The target is a DUF4303 domain-containing protein from Streptomyces.

Target sequence: MGIHEAADDVLRRCASASFSEAADLYVALSLGRLYWPETRLVNGAVFLALNPGDAEEIERRVAAWNESGAMTWSQFVDSFNAFDIRYLFAQWPGYPEALEEAEMFLAQLLLEAWTAKLRSDFPDRAFSVELDDDIESDGPRILVRQTRIGQ

Starting minibinder: MTRKEKALEANESQYEFLEAILEKLEERKAKADDSEIKEDFEIAITVIEYVLNPIEKLIDRLS

The two are predicted to dock like this:
């Protein structure tokens, strides 16, 4: 059983459990999913599955993807692997103004952790994990791209 | 404060928070009576340890 499957099994038990240790396990494993996310290789591309159920959703959406649609395969992959920083931390209570500034500095941690995770899972591939703050109305994003240089 | 110093402070704070979580997980594991619950804590400890390594490297670069 891989570490993500094992962690998800524990999380499911903690979500429905009444034992006193469940809260500590839930917090730790929820943070673990954010900083050490599950990855999935689908149709030759790597996706980050940040939330429970995302890996299955990725496979479903890739199976439904159509070359005659509005997006190229590369555009589809990139759009799925673009993560709005505000939404990554929106589920954690905090002071919004202070959180916004701290989110930018804590995003450096995500860039490092996700780069390490991708190298660990796919050592023979090249990725870029970059902070993009050019989109003023939507806020900053983390963009995970699979570089062309390895082609 | 400079950008680099703010980034260092935020990442050091997050590292300390994760270290505190890890210490608590170890205490809970040691006190747990049930071997299945001990295994649950070991899984969580393993996950947090994976996260701490890249954070430590980032802090070293920002220092």
């Amino acid at each position: 059983m891989g570490i993500h499957e094992a962690a998800d099994d524990v999380l499911r038990r903690c979500a429905s459990a009444s034992f006193s240790e469940a809260a500590d396990l839930y917090v730790a494993l929820s943070l673990g999913r954010l900083y050490w996310p599950e990855t999935r290789l689908v149709n030759g591309a790597v996706f980050l599955a940040l939330n429970p159920g995302d890996a299955e959703e990725i496979e479903r959406r890739v199976a439904a993807w159509n070359e005659s649609g509005a997006m190229t395969w590369s555009q589809f992959v990139d759009s799925f692997n673009a993560f709005d920083i505000r939404y990554l931390f929106a589920q954690w209570p905090g002071y919004p103004e202070a959180l916004e500034e701290a989110e930018m500095f804590l995003a450096q941690l995500l860039l490092e952790a996700w780069t390490a995770k991708l190298r660990s899972d796919f050592p023979d591939r090249a990725f870029s994990v970059e902070l993009d703050d050019d989109i003023e109305s939507d806020g900053p994003r983390i963009l995970v791209r699979q570089t062309r240089i390895g082609q | 404060m400079t950008r680099k110093e703010k980034a260092l402070e935020a990442n050091e704070s997050q590292y300390e928070f994760l270290e505190a979580i890890l210490e608590k997980l170890e205490e809970r594991k040691a006190k747990a009576d049930d071997s299945e619950i001990k295994e649950d804590f070991e899984i969580a400890i393993t996950v947090i340890e994976y996260v701490l390594n890249p954070i430590e490297k980032l802090i070293d670069r920002l220092s």

All structures and binding effects here are computed predictions, not measurements.

## Step 1: A7Y+Y50W

The binder's Ala7, in its first helix, rests against the target's Phe105, while Tyr50, in its second helix, lies against the target's Trp36. The variant is predicted to bind far less tightly than the starting design. It has no reliable placement on the target. Both changes add bulk, so crowding is plausible at either site. The starting design remains the current lead.

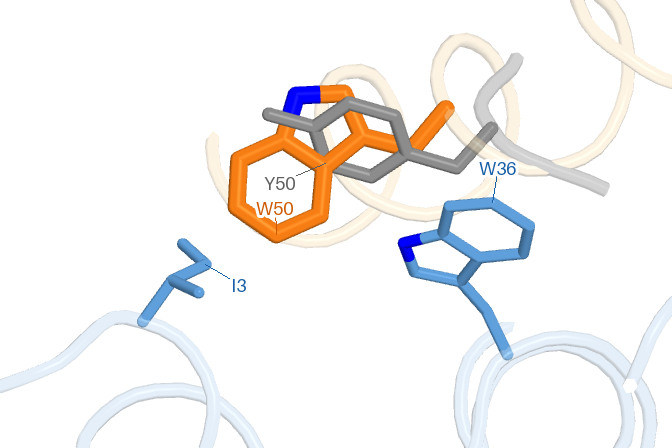
Y50W with the target's Ile3 and Trp36; in the close-ups, old side chains are gray, new ones orange and target residues blue. In every panel, a dashed line is a polar contact in that particular model; a bond that most other predictions lack is treated as absent in the text.

## Step 2: P54M+R61K

In the binder's second helix, Pro54 touches the target's Glu112 and Ala113, and Arg61 forms a salt bridge with that same glutamate. The predicted call is worse than the current lead. Met54 touches the target's Trp36 and Ala113, but Lys61 finds no lasting partner despite keeping the positive charge. The binder's Lys6 and Ala7 also lose their contacts, suggesting that one change or both shift how the helices sit.

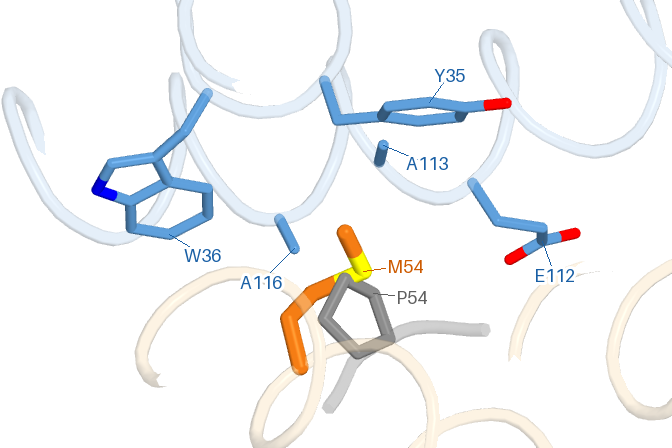
P54M with the target's Tyr35, Trp36, Glu112, Ala113 and Ala116.

## Step 3: R28M

Arg28, late in the binder's first helix, forms a salt bridge with the target's Asp24. My guess from the prediction is that R28M greatly weakens binding. No dependable binding arrangement emerges. Methionine is long and flexible but uncharged, so the lost charge pair is the likely cause.

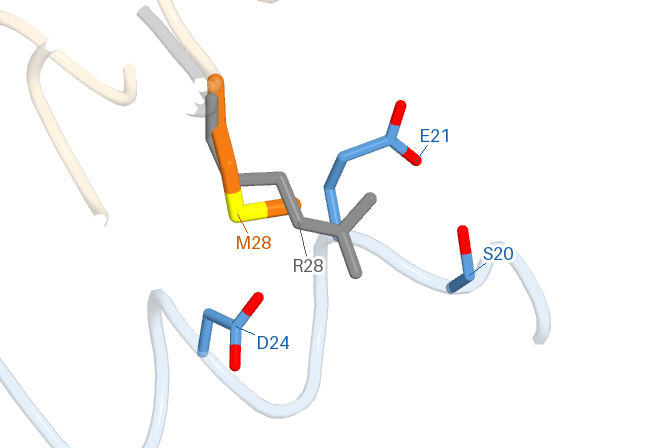
R28M with the target's Ser20, Glu21 and Asp24.

## Step 4: L58I

The binder's Leu58, near the end of its second helix, nestles against the target's Gln108, Leu109 and Glu112. The L58I complex is predicted to be less tight than the current lead's. Its geometry is uncertain. Isoleucine has leucine's size but branches closer to the backbone, so shape probably matters here as well as hydrophobicity.

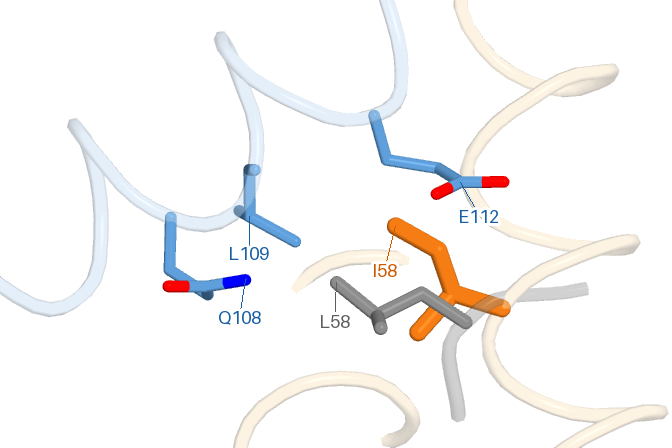
L58I with the target's Gln108, Leu109 and Glu112.

## Step 5: A7I+V47N

The binder's Ala7 meets the target's Phe105, and Val47, midway along the second helix, sits among the target's Ile3, Leu29 and Gly32. The computed call is far worse. The variant finds no convincing position. Asparagine may be unable to satisfy its polar amide in that nonpolar patch, and isoleucine may crowd Phe105; either could account for the loss.

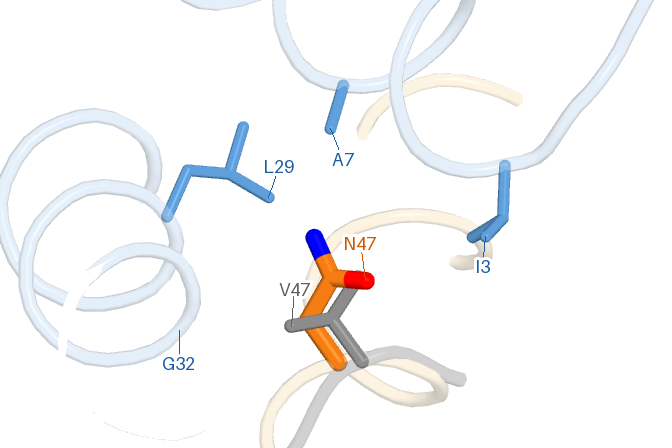
V47N, laid onto the earlier design's pose, with the target's Ile3, Ala7, Leu29 and Gly32.

## Step 6: A10E+I55R

The binder's Ala10, in the first helix, contacts the target's Leu106, and its Ile55, in the second, contacts the target's Leu109. I expect from the model that this pair weakens binding severely. The docking is unresolved. Each change puts a charge beside a leucine, where shedding water would probably be costly.

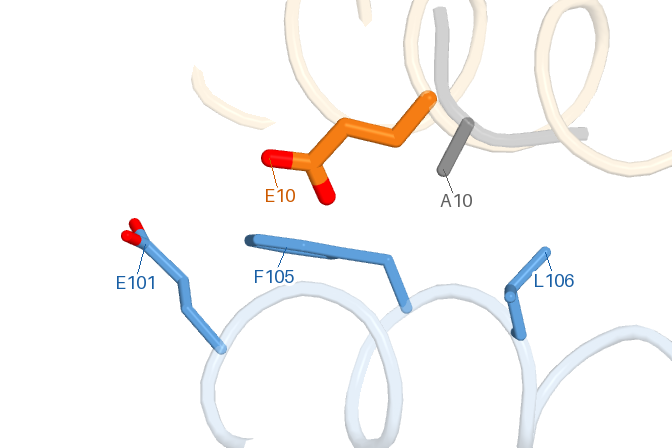
A10E, laid onto the earlier design's pose, with the target's Glu101, Phe105 and Leu106.

## Step 7: P54I

This step changes only the binder's Pro54, which lies against the target's Glu112 and Ala113. The variant is modelled as binding less tightly than the current lead. It cannot be placed with confidence. Proline is compact and can bend a helix, and either property might explain why neither isoleucine nor the earlier methionine variant matches it.

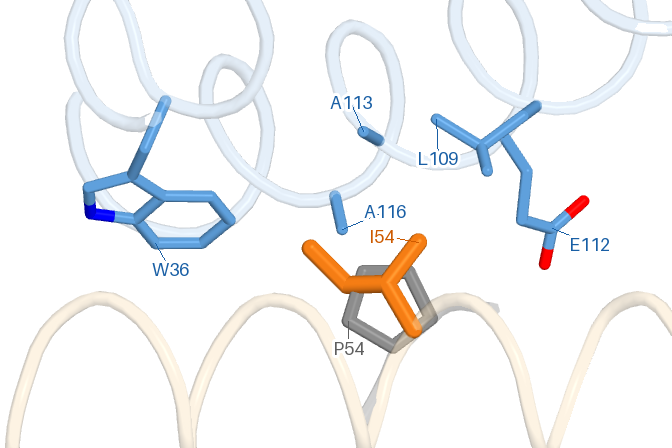
P54I, laid onto the earlier design's pose, with the target's Trp36, Leu109, Glu112, Ala113 and Ala116.

## Step 8: S13E+Q14A

In the binder's first helix, Ser13 has no persistent target contact, while Gln14 reaches the target's Tyr35 and Leu106. The predicted call is much worse. No trustworthy complex emerges. Trimming glutamine to alanine probably leaves a gap, though the added negative charge could also hurt against this acidic target.

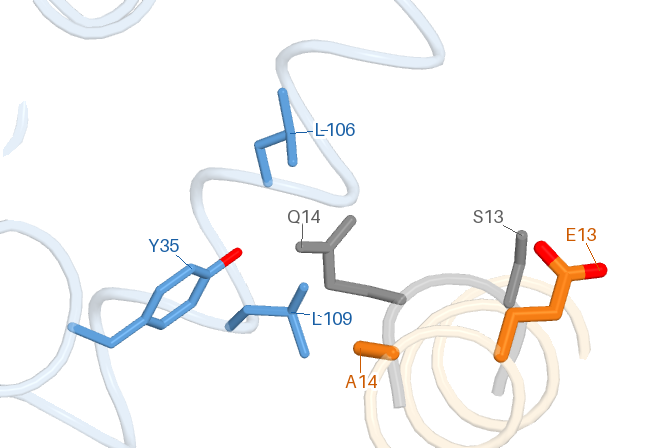
S13E+Q14A with the target's Tyr35, Leu106 and Leu109.

## Step 9: K24R+Y50I

The binder's Lys24, in the first helix, touches the target's Asp24 without forming a salt bridge, and its Tyr50 leans on the target's Trp36. My reading of the prediction is that the pair strengthens binding, and it becomes the current lead.

Arg24 now forms a salt bridge with Asp24, while Ile50 keeps the Trp36 contact. The binder's Arg28 also gains a hydrogen bond to the target's Ser20, and its Glu36 pairs with the target's Arg13. Arginine's broad charged tip may engage the aspartate more readily than lysine does, but its contribution cannot be separated from Y50I's.

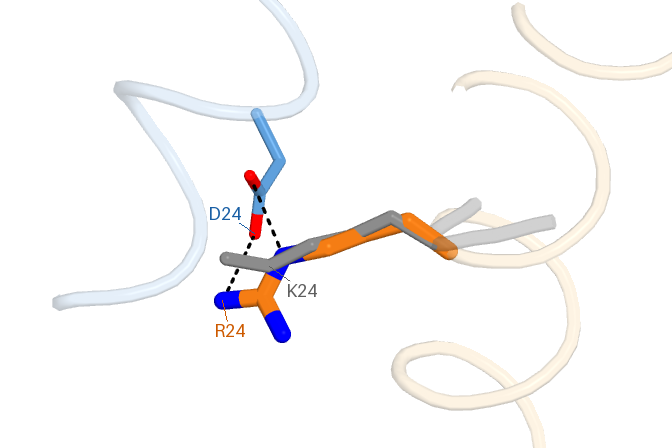
K24R with the target's Asp24.

## Step 10: L62W

Leu62, at the binder's C-terminal end, makes no lasting contact with the target. The variant is predicted to bind about as tightly as the current lead, which stays. Trp62 finds no partner either, so its larger surface probably goes unused. The salt bridge between the binder's Glu36 and the target's Arg13 disappears without evident cost.

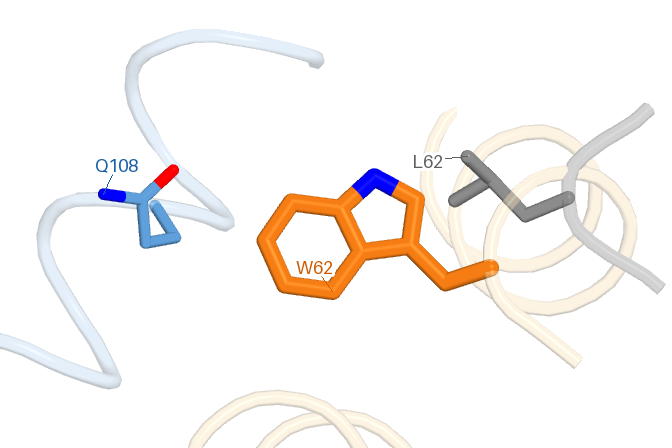
L62W with the target's Gln108.

## Step 11: I21L+D33T

The binder's Ile21, in the first helix, contacts the target's Ala28, while Asp33, in the binder's connecting loop, has no regular partner on the target. The computed call is better, and both changes join the current lead.

Leu21 touches the target's Asp24 as well as Ala28, and Thr33 makes no steady contact. The binder's Gln14, Ile37 and Thr46 each lose some packing. Leucine may fit better and generally favors helices more than isoleucine, but removing a negative loop charge could also help.

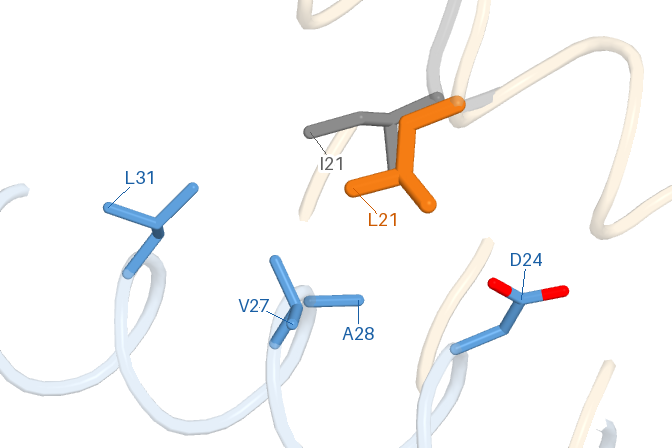
I21L with the target's Asp24, Val27, Ala28 and Leu31.

## Step 12: A7L+K57L

The binder's Ala7 sits against the target's Phe105, and Lys57, in the second helix, only grazes the target's Glu112. My guess from the model is that these changes sharply weaken binding.

Leu7 reaches the target's Phe105 and Gln108, while Leu57 has no stable contact. Some packing appears elsewhere, but the binder's Asn11 loses its hydrogen bond to the Phe105 backbone, and its Pro54 and Leu58 lose contacts. All three variants enlarging Ala7 fare far worse, suggesting limited room, although each carries a second change.

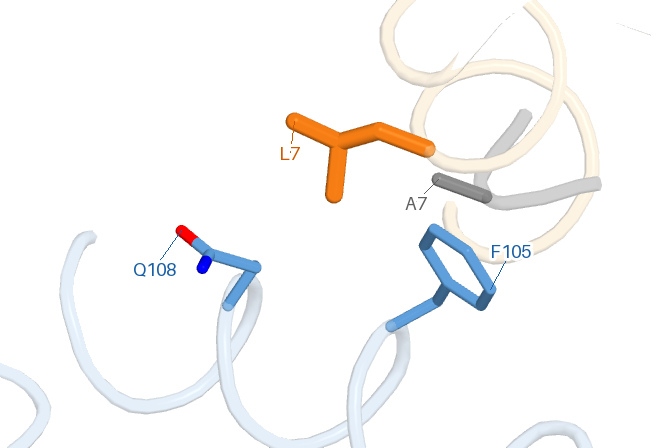
A7L with the target's Phe105 and Gln108.

## Step 13: N11F

Asn11, in the binder's first helix, hydrogen-bonds to the backbone of the target's Phe105. The N11F variant is predicted to bind more tightly than the current lead and replaces it.

Phe11 spreads across the target's Phe105, Gln108 and Leu109. The binder's Gln14 moves from the target's Leu106 to Leu109, and its Leu58 leaves Gln108. Covering this largely nonpolar surface with a ring appears to be worth more than the hydrogen bond it sacrifices.

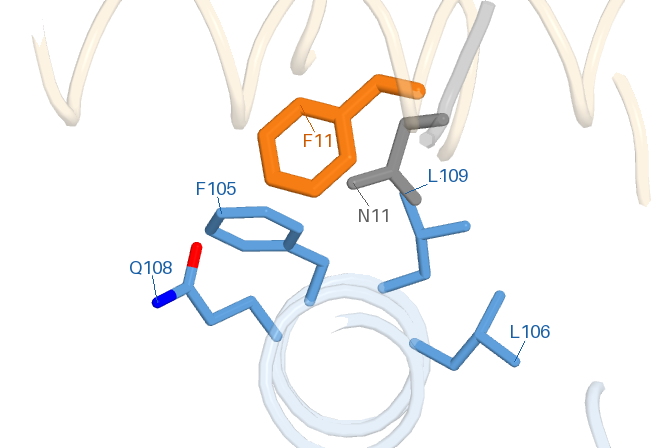
N11F with the target's Phe105, Leu106, Gln108 and Leu109.

## Step 14: L21H+D40N

The binder's Leu21 rests on the target's Ala28. Its Asp40, in the second helix, touches the target's Val10 and Leu25 and forms a salt bridge with Arg13. The predicted call is worse.

His21 hydrogen-bonds to the backbone of the target's Asp24 and touches Asp24, Val27 and Ala28. Asn40 keeps its packing but loses the salt bridge. That loss, or partly burying a polar histidine, may outweigh the added contacts.

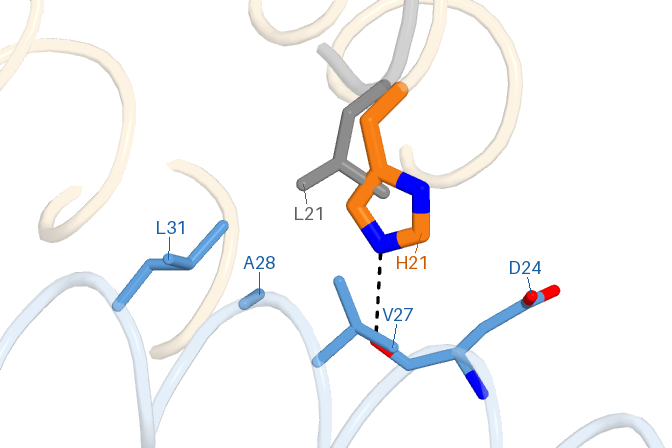
L21H with the target's Asp24, Val27, Ala28 and Leu31.

## Step 15: K57R+L58V

The binder's Lys57 brushes the target's Glu112, and its Leu58 contacts both Leu109 and Glu112 on the target. I read the prediction as weaker binding for this pair.

Arg57 finds no lasting partner, and Val58 keeps only Glu112. The binder's Phe11 loses the target's Phe105, while its Pro54 trades Glu112 for Trp36. Valine seems too short to reach Leu109, and it shares isoleucine's branching near the backbone, though K57R may contribute.

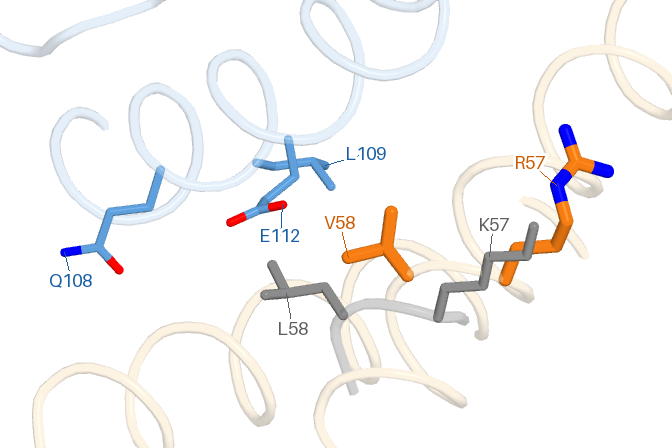
K57R+L58V with the target's Gln108, Leu109 and Glu112.

## Step 16: F11L+I48M

The binder's Phe11 covers the target's Phe105, Gln108 and Leu109, and Ile48, in the second helix, meets the target's Ala28. The variant's complex is computed to be less tight than the current lead's. Leu11 retains only Leu109, while Met48 still touches Ala28. Losing the ring's broad coverage is the likelier cause, though I48M is not tested alone.

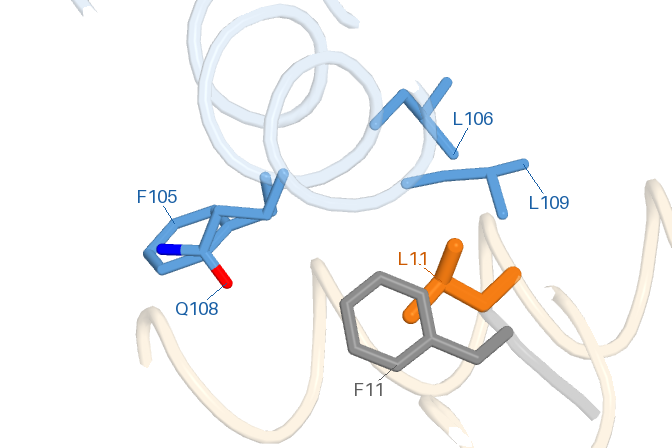
F11L with the target's Phe105, Leu106, Gln108 and Leu109.

## Step 17: P54W+L58Y

The binder's Pro54 contacts the target's Glu112 and Ala113, and its Leu58 contacts the target's Leu109 and Glu112. The predicted call is far worse.

Trp54 reaches the target's Trp36, Ala113 and Ala116. Tyr58 hydrogen-bonds to Glu112 but loses Leu109. The new contacts do not explain so large a drop, although two bulky rings may keep the helix from seating well.

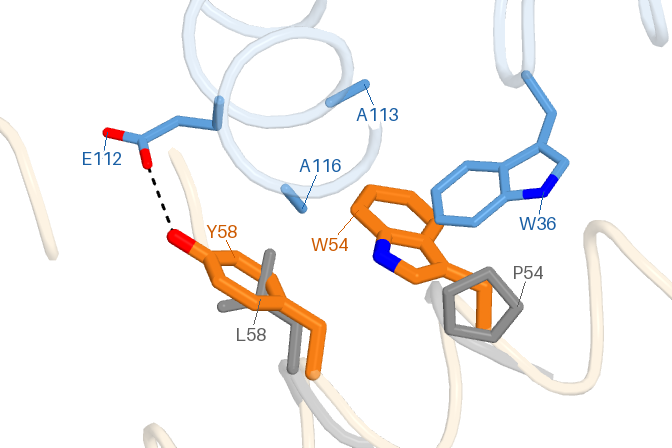
P54W+L58Y, with the old binder laid onto the new pose, beside the target's Trp36, Glu112, Ala113 and Ala116.

## The resulting design

The best design is the lead from step 13, carrying N11F+I21L+K24R+D33T+Y50I. It is predicted to bind far better than the starting design, with a confidently modelled interface.

Final sequence: MTRKEKALEAFESQYEFLEALLERLEERKAKATDSEIKEDFEIAITVIEIVLNPIEKLIDRLS

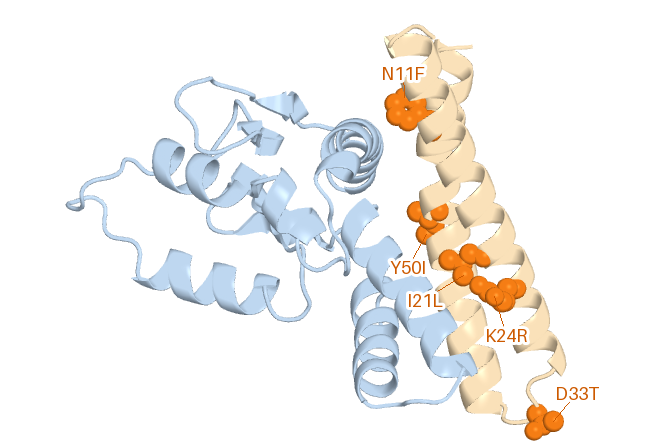
The whole final complex, with the target pale blue, the binder pale orange and side chains that differ from the start as orange spheres.

## What this target wants

The predictions favor a binder whose two helices present a close-fitting nonpolar face, supported by salt bridges. Around the target's Phe105 and Leu109, they favor phenylalanine at binder position 11, the only improvement isolated by a single change. Beside it, they favor small residues at 7 and 10 and glutamine at 14, which hydrogen-bonds to the target's Tyr35 in the final model.

Binder Leu21, Val47, Ile50 and Ile55 supply nonpolar contacts with the target's Ala28, Leu29, Trp36 and Leu109, respectively, although each is tested only alongside another change. Near the target's Glu112, the predictions prefer proline at binder position 54 and leucine at 58 to every replacement tried.

The favored charge pattern places the binder's Arg24 and Arg28 against the target's Asp24, with Arg28 having the most direct support. Binder Asp40 pairs with the target's Arg13, and binder Lys6 and Arg61 pair with its Glu101 and Glu112.

The predictions argue against extra bulk at binder positions 7 and 54, branching near the backbone at 58, polar or charged groups at 10, 47 and 55, and removal of the charges at 28 and 40. A larger side chain at 62, which makes no steady target contact, brings no predicted gain.